The target is the YitH/HolE acetyltransferase (GNAT) domain-containing protein from Ferroglobus.

Target sequence: MLVREMLDDEVEEVILTEYEKFGNSVFAELSMTDFRKKVLVVDKLKGFAIVFWNDEEFYIGRIFAENSEVEKTLIEKCVVEASKMNFKEVLMEVPVEEDITRLLAFGFIVKEIVKHRYGICKHAFKLSYQI

Starting binder sequence: MSFREAMRRIIKQLLKIKGITRTIAVSLALYFYEGVKDRGMSPEEVAEILAELLKKKGIDVDESDFDKVDWDELQRLVESS

Predicted complex (target, then binder):
């Protein structure tokens, strides 16, 4: 399974696919910020991962994957990218209502609960994978 | 009209603004779509916000290029999708 960086001519397809699947686009939002960002894609857009970082923290902002094997491969590659950039952990924020069993099985731990991350009483798990 | 076809046409118009990359054009197109479709904003209201966002990103937007965009047509594209 080949994972590579998104090409410039794939941006439209990635953003529109993200919007259709999730109802918003983290990548589009990040484009209006100062965060550095990167998108990793699986060939034929079977999946993609959006990562972003500043000098202190590295986040997985979004994973789209057509199955769990693609998802696992993308997460592993995100960890490799963070390691190459000398980050000590990979962070994710997910709504507390989501099933995080596969992320915990991968090795993420719940670092904290971020209150009101998505609005009043809409909290997030802050997950961390220690490199 | 489908969401993707409407978005392609919106993106094409936004690319007329000098200094805008395809990534920025697609991002602004989504912002416009959501502003009109989900929040009921007028095309003028969204266009003003987009101009402020571009300025904050350090993208020097020529007012004449921004005025070349047919914001009312973009609203029609959003509403038809």
């Amino acid at each position: 399974m080949l994972v590579r960086e998104m090409l410039d001519d794939e941006v439209e397809e990635v953003i529109l696919t993200e919007y259709e699947k999730f109802g918003n686009s983290v990548f589009a939002e990040l484009s209006m910020t100062d965060f550095r960002k990167k998108v990793l894609v699986v060939d034929k857009l079977k999946g993609f991962a959006i990562v972003f970082w500043n000098d202190e923290e590295f986040y997985i902002g979004r994973i789209f994957a057509e199955n769990s094997e693609v998802e696992k491969t993308l997460i592993e590659k995100c960890v490799v990218e963070a390691s190459k950039m000398n980050f000590k952990e990979v962070l994710m924020e997910v709504p507390v209502e989501e099933d995080i069993t596969r992320l915990l099985a991968f090795g993420f731990i719940v670092k904290e609960i971020v209150k009101h991350r998505y609005g009043i009483c809409k909290h997030a798990f802050k997950l961390s994978y220690q490199i | 009209m489908s969401f993707r076809e409407a978005m392609r046409r919106i993106i094409k118009q936004l690319l007329k603004i000098k200094g805008i990359t395809r990534t920025i054009a697609v991002s602004l197109a989504l912002y416009f779509y959501e502003g009109v479709k989900d929040r009921g904003m007028s095309p003028e209201e969204v266009a003003e916000i987009l101009a402020e966002l571009l300025k904050k990103k350090g993208i020097d937007v020529d007012e004449s290029d921004f005025d070349k965009v047919d914001w009312d047509e973009l609203q029609r594209l959003v509403e038809s999708s």

All structures and changes in binding described here are predictions rather than measurements.

## Trial 1: R22I

The R22I substitution is predicted to reduce affinity sharply. In the parent, Arg22 of binder helix 2 forms a salt bridge with target Glu12. Isoleucine cannot pair with a carboxylate, which may explain the loss, but the variant cannot be placed reliably on the target, so its contacts are unknown. The mutation is discarded.

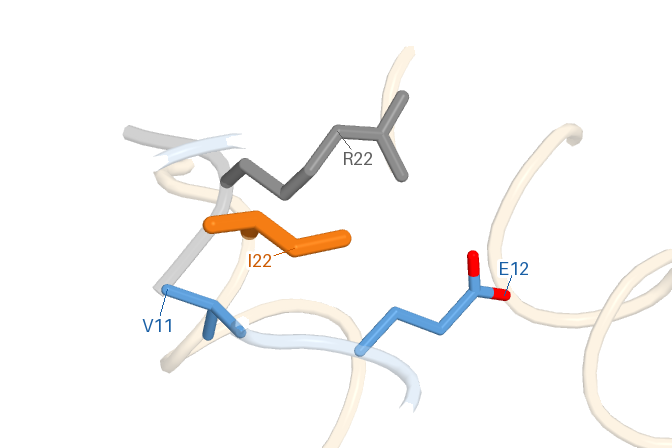
R22I, with the old side chain in gray, the new one in orange, and target Val11 and Glu12 in blue. The close-ups each come from a single predicted structure, whose polar contacts are dashed; some don't hold up in repeat predictions, and the text doesn't count them.

## Trial 2: V26L

V26L likely makes the binder looser than its parent. Val26, in helix 2, rests against target Glu12 and Ile15, and leucine also reaches Val11. Other contacts rearrange: some form, but binder Ile11, Thr23 and Leu28 lose target Glu12, Val11 and Met32, respectively. The larger side chain may disturb a close fit, and valine is retained.

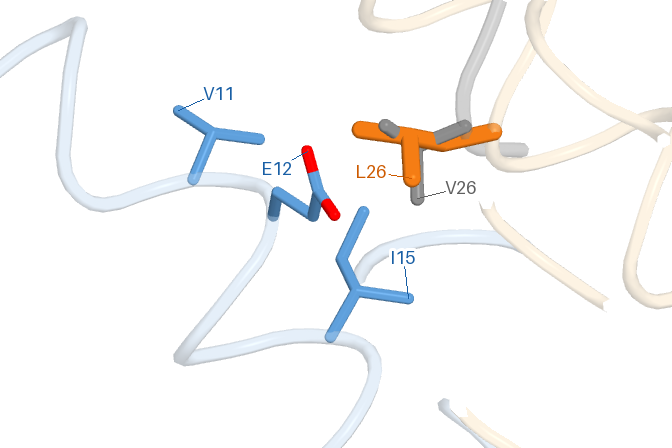
V26L beside target Val11, Glu12 and Ile15.

## Trial 3: L53K

Compared with the parent, L53K produces tighter predicted binding. Leu53 of binder helix 3 packs against target Met32, which lysine only grazes, and binder Ser27 gains a hydrogen bond to the backbone of target Ala28. A flexible, positive side chain may suit the edge of this acidic surface, although it forms no salt bridge. The variant becomes the parent.

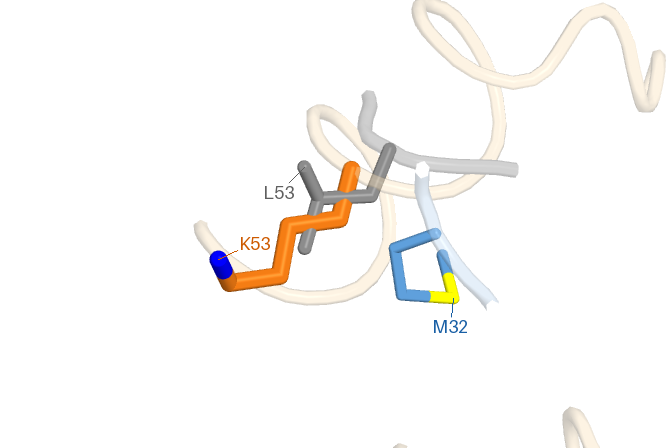
L53K beside target Met32.

## Trial 4: F3G

When F3G is introduced, predicted affinity falls steeply. Phe3 of binder helix 1 lies across target Leu16, Tyr19 and Glu20, whereas glycine makes no lasting contact. Removing the ring probably sacrifices buried surface, and glycine may also weaken the helix. The parent stands.

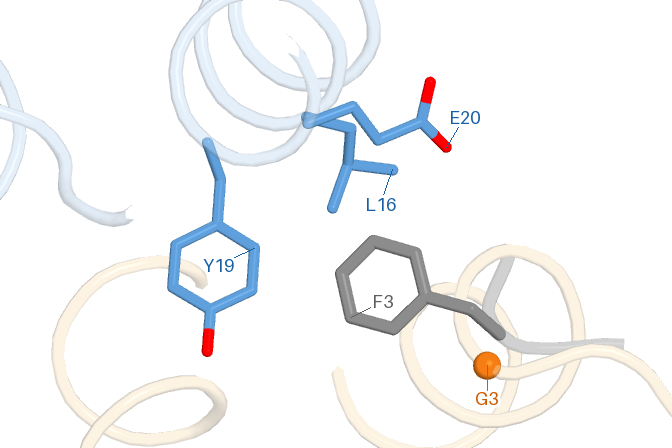
F3G with target Leu16, Tyr19 and Glu20.

## Trial 5: F3Y

The F3Y variant, modelled in complex with the target, appears to bind much more weakly and is set aside. Like phenylalanine, tyrosine meets target Leu16, Tyr19 and Glu20. Binder Asp38 gains a hydrogen bond to target Tyr19, but binder Thr23, Ile24 and Ser27 lose contacts with target Val11, Met32 and Ala28, respectively. Accommodating the hydroxyl may shift the binder at the expense of helix 2.

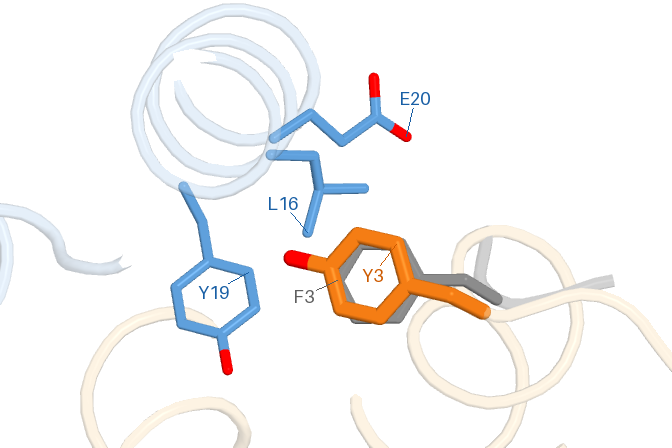
F3Y with target Leu16, Tyr19 and Glu20.

## Trial 6: L50A

The L50A substitution enhances predicted affinity and is carried forward. Neither residue at this helix 3 position holds a contact with the target. Nearby, binder Lys53 now settles against target Met32, while binder Ser27 loses its hydrogen bond to target Ala28. The benefit is presumably indirect, perhaps through repacking of helix 3.

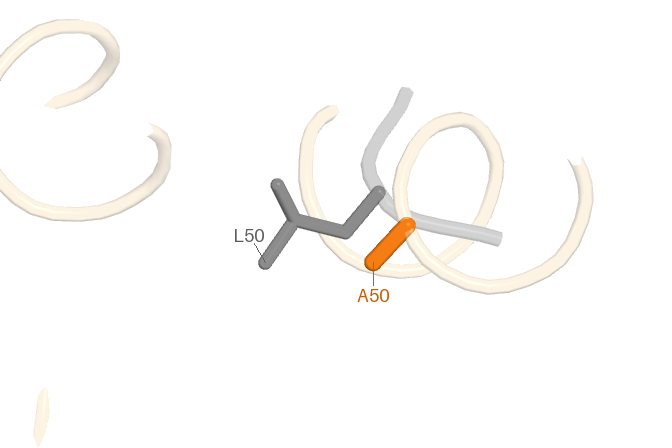
L50A, with no target residue close enough to be drawn.

## Trial 7: Y31L

Y31L is expected to leave the binder neither tighter nor looser than its parent. Tyr31 of helix 2 has no stable target contact, and leucine merely brushes target Met32, while binder Leu30 gains packing against target Ile15. These adjustments seem to count for little, and tyrosine stays.

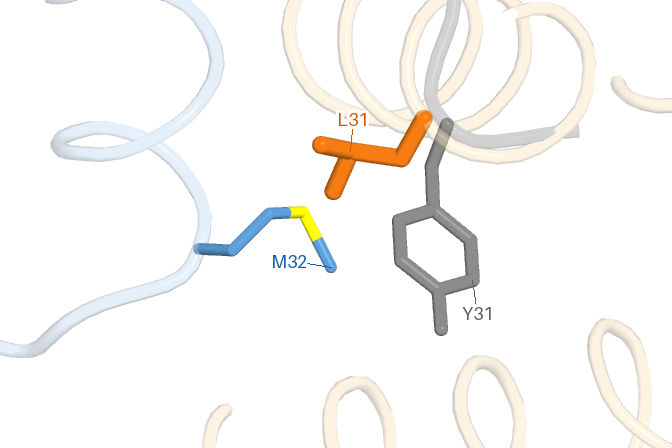
Y31L near target Met32.

## Trial 8: R4E

Relative to the parent, R4E produces far looser predicted binding and is rejected. Arg4 of binder helix 1 forms salt bridges with target Glu13 and Glu20, hydrogen bonds to Thr17 and packs against Leu16 and Glu20. The variant yields no dependable bound arrangement. Repulsion between the new glutamate and this acidic patch is a plausible cause.

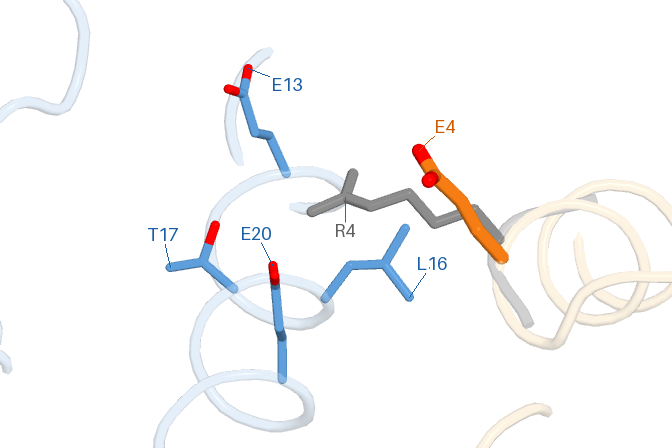
R4E with target Glu13, Leu16, Thr17 and Glu20.

## Trial 9: L28N

With L28N in the binder, computed affinity drops greatly. At this helix 2 position, leucine and asparagine alike only skim target Met32. Binder Ser27 loses its packing against Met32, and binder Lys57 no longer lies near the like charge of target Lys37. These contacts do not explain so large a loss; asparagine's polarity and low helix propensity may matter more. Leucine is retained.

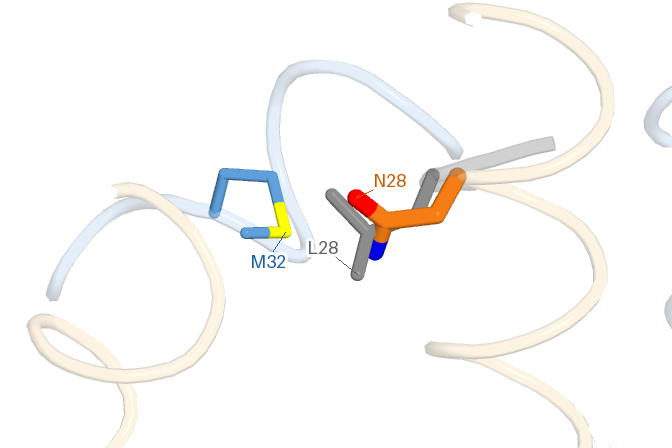
L28N near target Met32.

## Trial 10: T21N

The T21N variant, modelled with the target, is seemingly a stronger binder and becomes the parent. Neither residue at this loop position engages the target steadily. However, the adjacent Arg22 moves its salt bridge from target Glu12 to Asp8, and binder Arg8 and Tyr33 gain packing against target Glu12 and Tyr19, respectively. A better distribution of arginines along the acidic helix may outweigh the contacts that binder Phe3 loses with target Leu16 and Glu20.

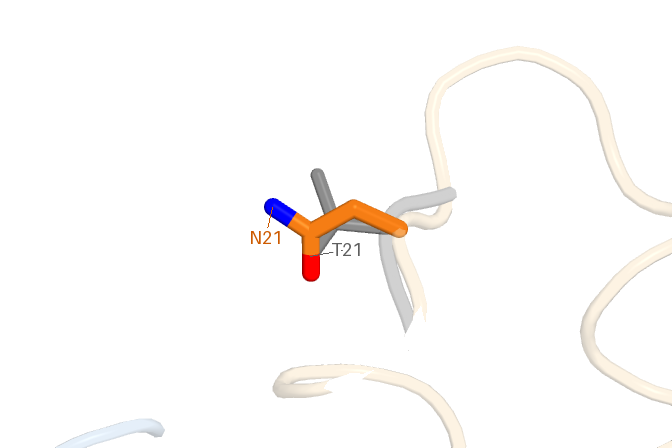
T21N, with no target residue near enough to show.

## Trial 11: V26T

The V26T substitution reduces predicted affinity and is not kept. Binder Val26 now contacts target Val11, Glu12 and Ile15, of which threonine retains only Ile15. The salt bridge from binder Arg22 to target Asp8 also disappears, as does the packing of binder Thr23 against target Phe27. Since threonine resembles valine in shape, this result and V26L suggest a site sensitive to both polarity and size.

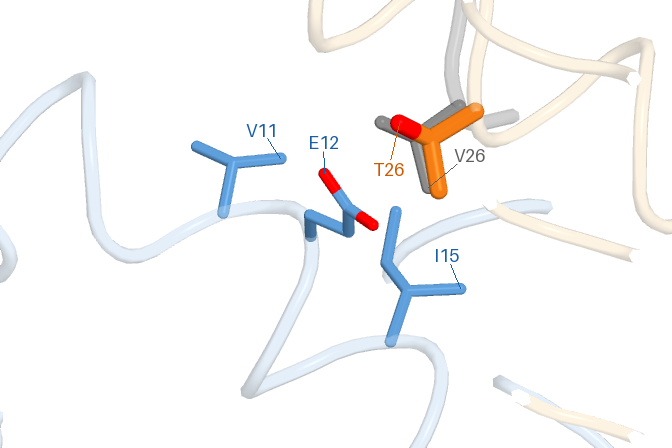
V26T beside target Val11, Glu12 and Ile15.

## Trial 12: R22K

R22K is predicted to make the binder much looser than its parent. Lysine keeps the charge but pairs with target Glu12 instead of Asp8, and binder Arg8 loses its salt bridge and packing with Glu12. Together with R22I, this suggests that the position needs arginine's reach and guanidinium group as well as its charge. Arginine stays.

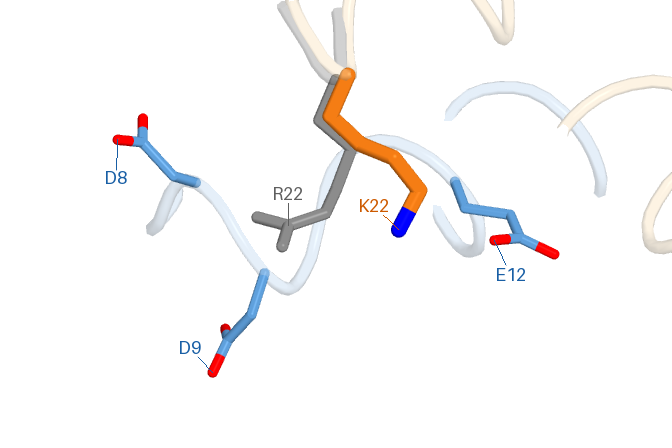
R22K with target Asp8, Asp9 and Glu12.

## Trial 13: V46A

Against the parent, V46A produces far looser computed binding and is discarded. Neither side chain at this helix 3 position has a persistent target contact, yet binder Arg8 and Arg22 lose their salt bridges to target Glu12 and Asp8. The smaller residue may alter the internal packing that positions the binding helices.

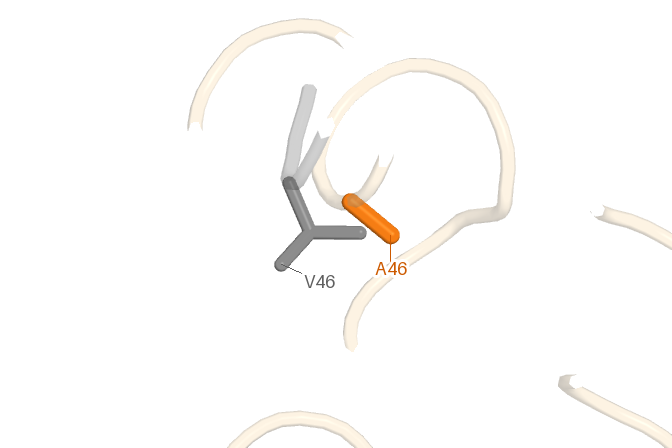
V46A, with the old binder laid onto the new pose and no target residue close enough to be drawn.

## Trial 14: R4Q

When R4Q is placed in the binder, predicted affinity falls sharply. Glutamine still lies against target Leu16 and makes a hydrogen bond to Glu20, but lacks arginine's salt bridges to Glu13 and Glu20 and its hydrogen bond to Thr17. With neutral and acidic replacements both faring poorly, positive charge appears important here. The parent is unchanged.

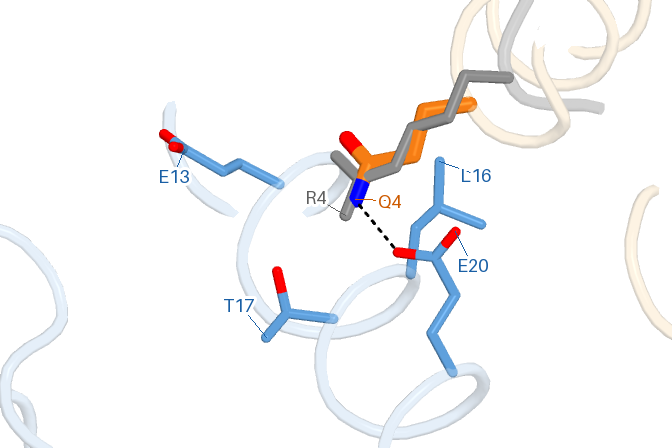
R4Q with target Glu13, Leu16, Thr17 and Glu20.

## Trial 15: S2T

Modelled in the complex, the S2T variant seems a weaker binder and is dropped. Neither serine nor threonine maintains a target contact from this loop before helix 1. Binder Phe3 regains target Leu16 and Glu20, but binder Arg8 and Arg22 lose their salt bridges to target Glu12 and Asp8. These losses may account for the outcome, though how the added methyl group would cause them is unclear.

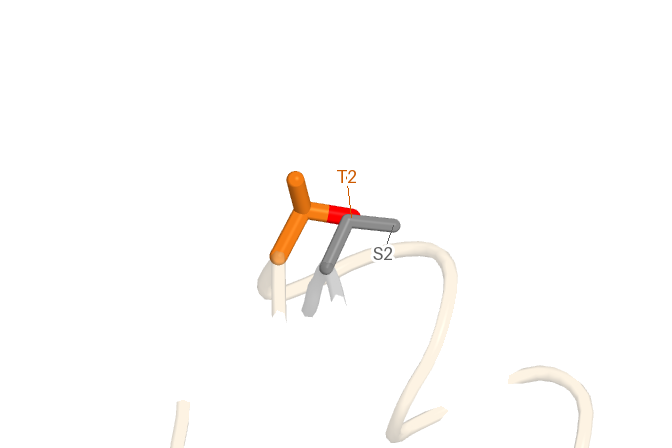
S2T, with no target residue near enough to show.

## Trial 16: Y31L

The Y31L substitution, made in the current parent, reduces predicted affinity and is not adopted. Binder Tyr31 now packs against target Met32, a contact that leucine fails to sustain, and binder Lys57 loses its packing against target Thr33. The same mutation was neutral before T21N, probably because tyrosine then had no contact to lose.

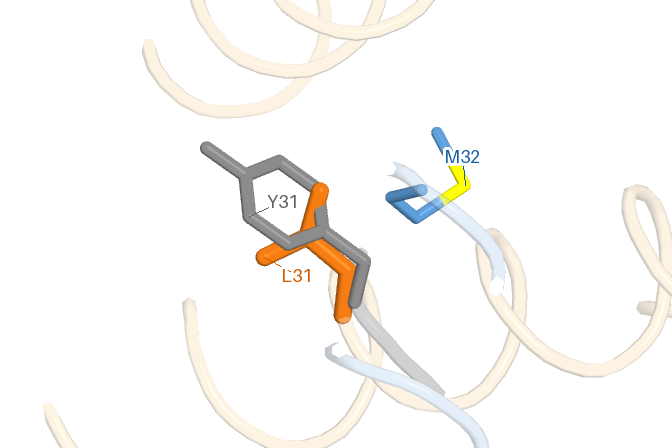
Y31L beside target Met32.

## The final design

The best design carries L53K, L50A and T21N. It is predicted to bind far better than the starting binder, and its interface is modelled with confidence.

Final binder sequence: MSFREAMRRIIKQLLKIKGINRTIAVSLALYFYEGVKDRGMSPEEVAEIAAEKLKKKGIDVDESDFDKVDWDELQRLVESS

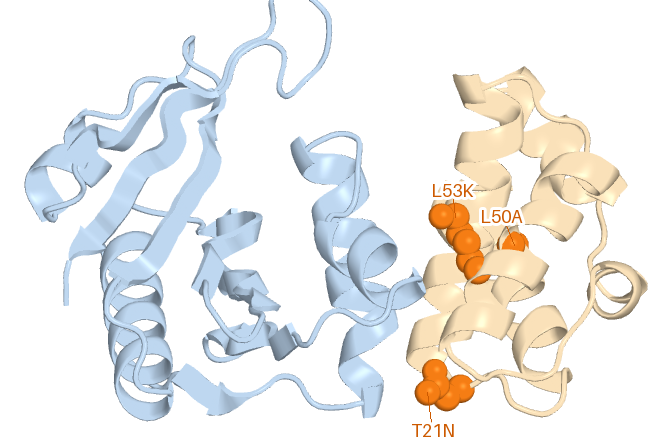
The final complex, with the target in pale blue, the binder in pale orange and the side chains changed by T21N, L50A and L53K as orange spheres.

## What the target favors

The predictions favor arginines along the target's acidic helix: binder Arg4 facing target Glu13 and Glu20, Arg8 facing Glu12, and Arg22 facing Asp8. Alongside them, they favor closely fitted nonpolar side chains, with binder Phe3 against target Tyr19 and binder Val26 against target Val11, Glu12 and Ile15. Target Met32 anchors another patch, surrounded by binder Ser27, Leu28, Tyr31, Lys53, Leu54 and Lys57, with lysine preferred to leucine at position 53. Binder positions without direct contact also matter, and there the models prefer Ser2, Asn21, Val46 and Ala50.

In the binder, the predictions argue against removing or reversing the charge at position 4, replacing Arg22 even with lysine, and deleting or hydroxylating the ring of Phe3. They likewise disfavor a larger or more polar residue at position 26, asparagine at position 28, and leucine at position 31 once tyrosine there reaches target Met32.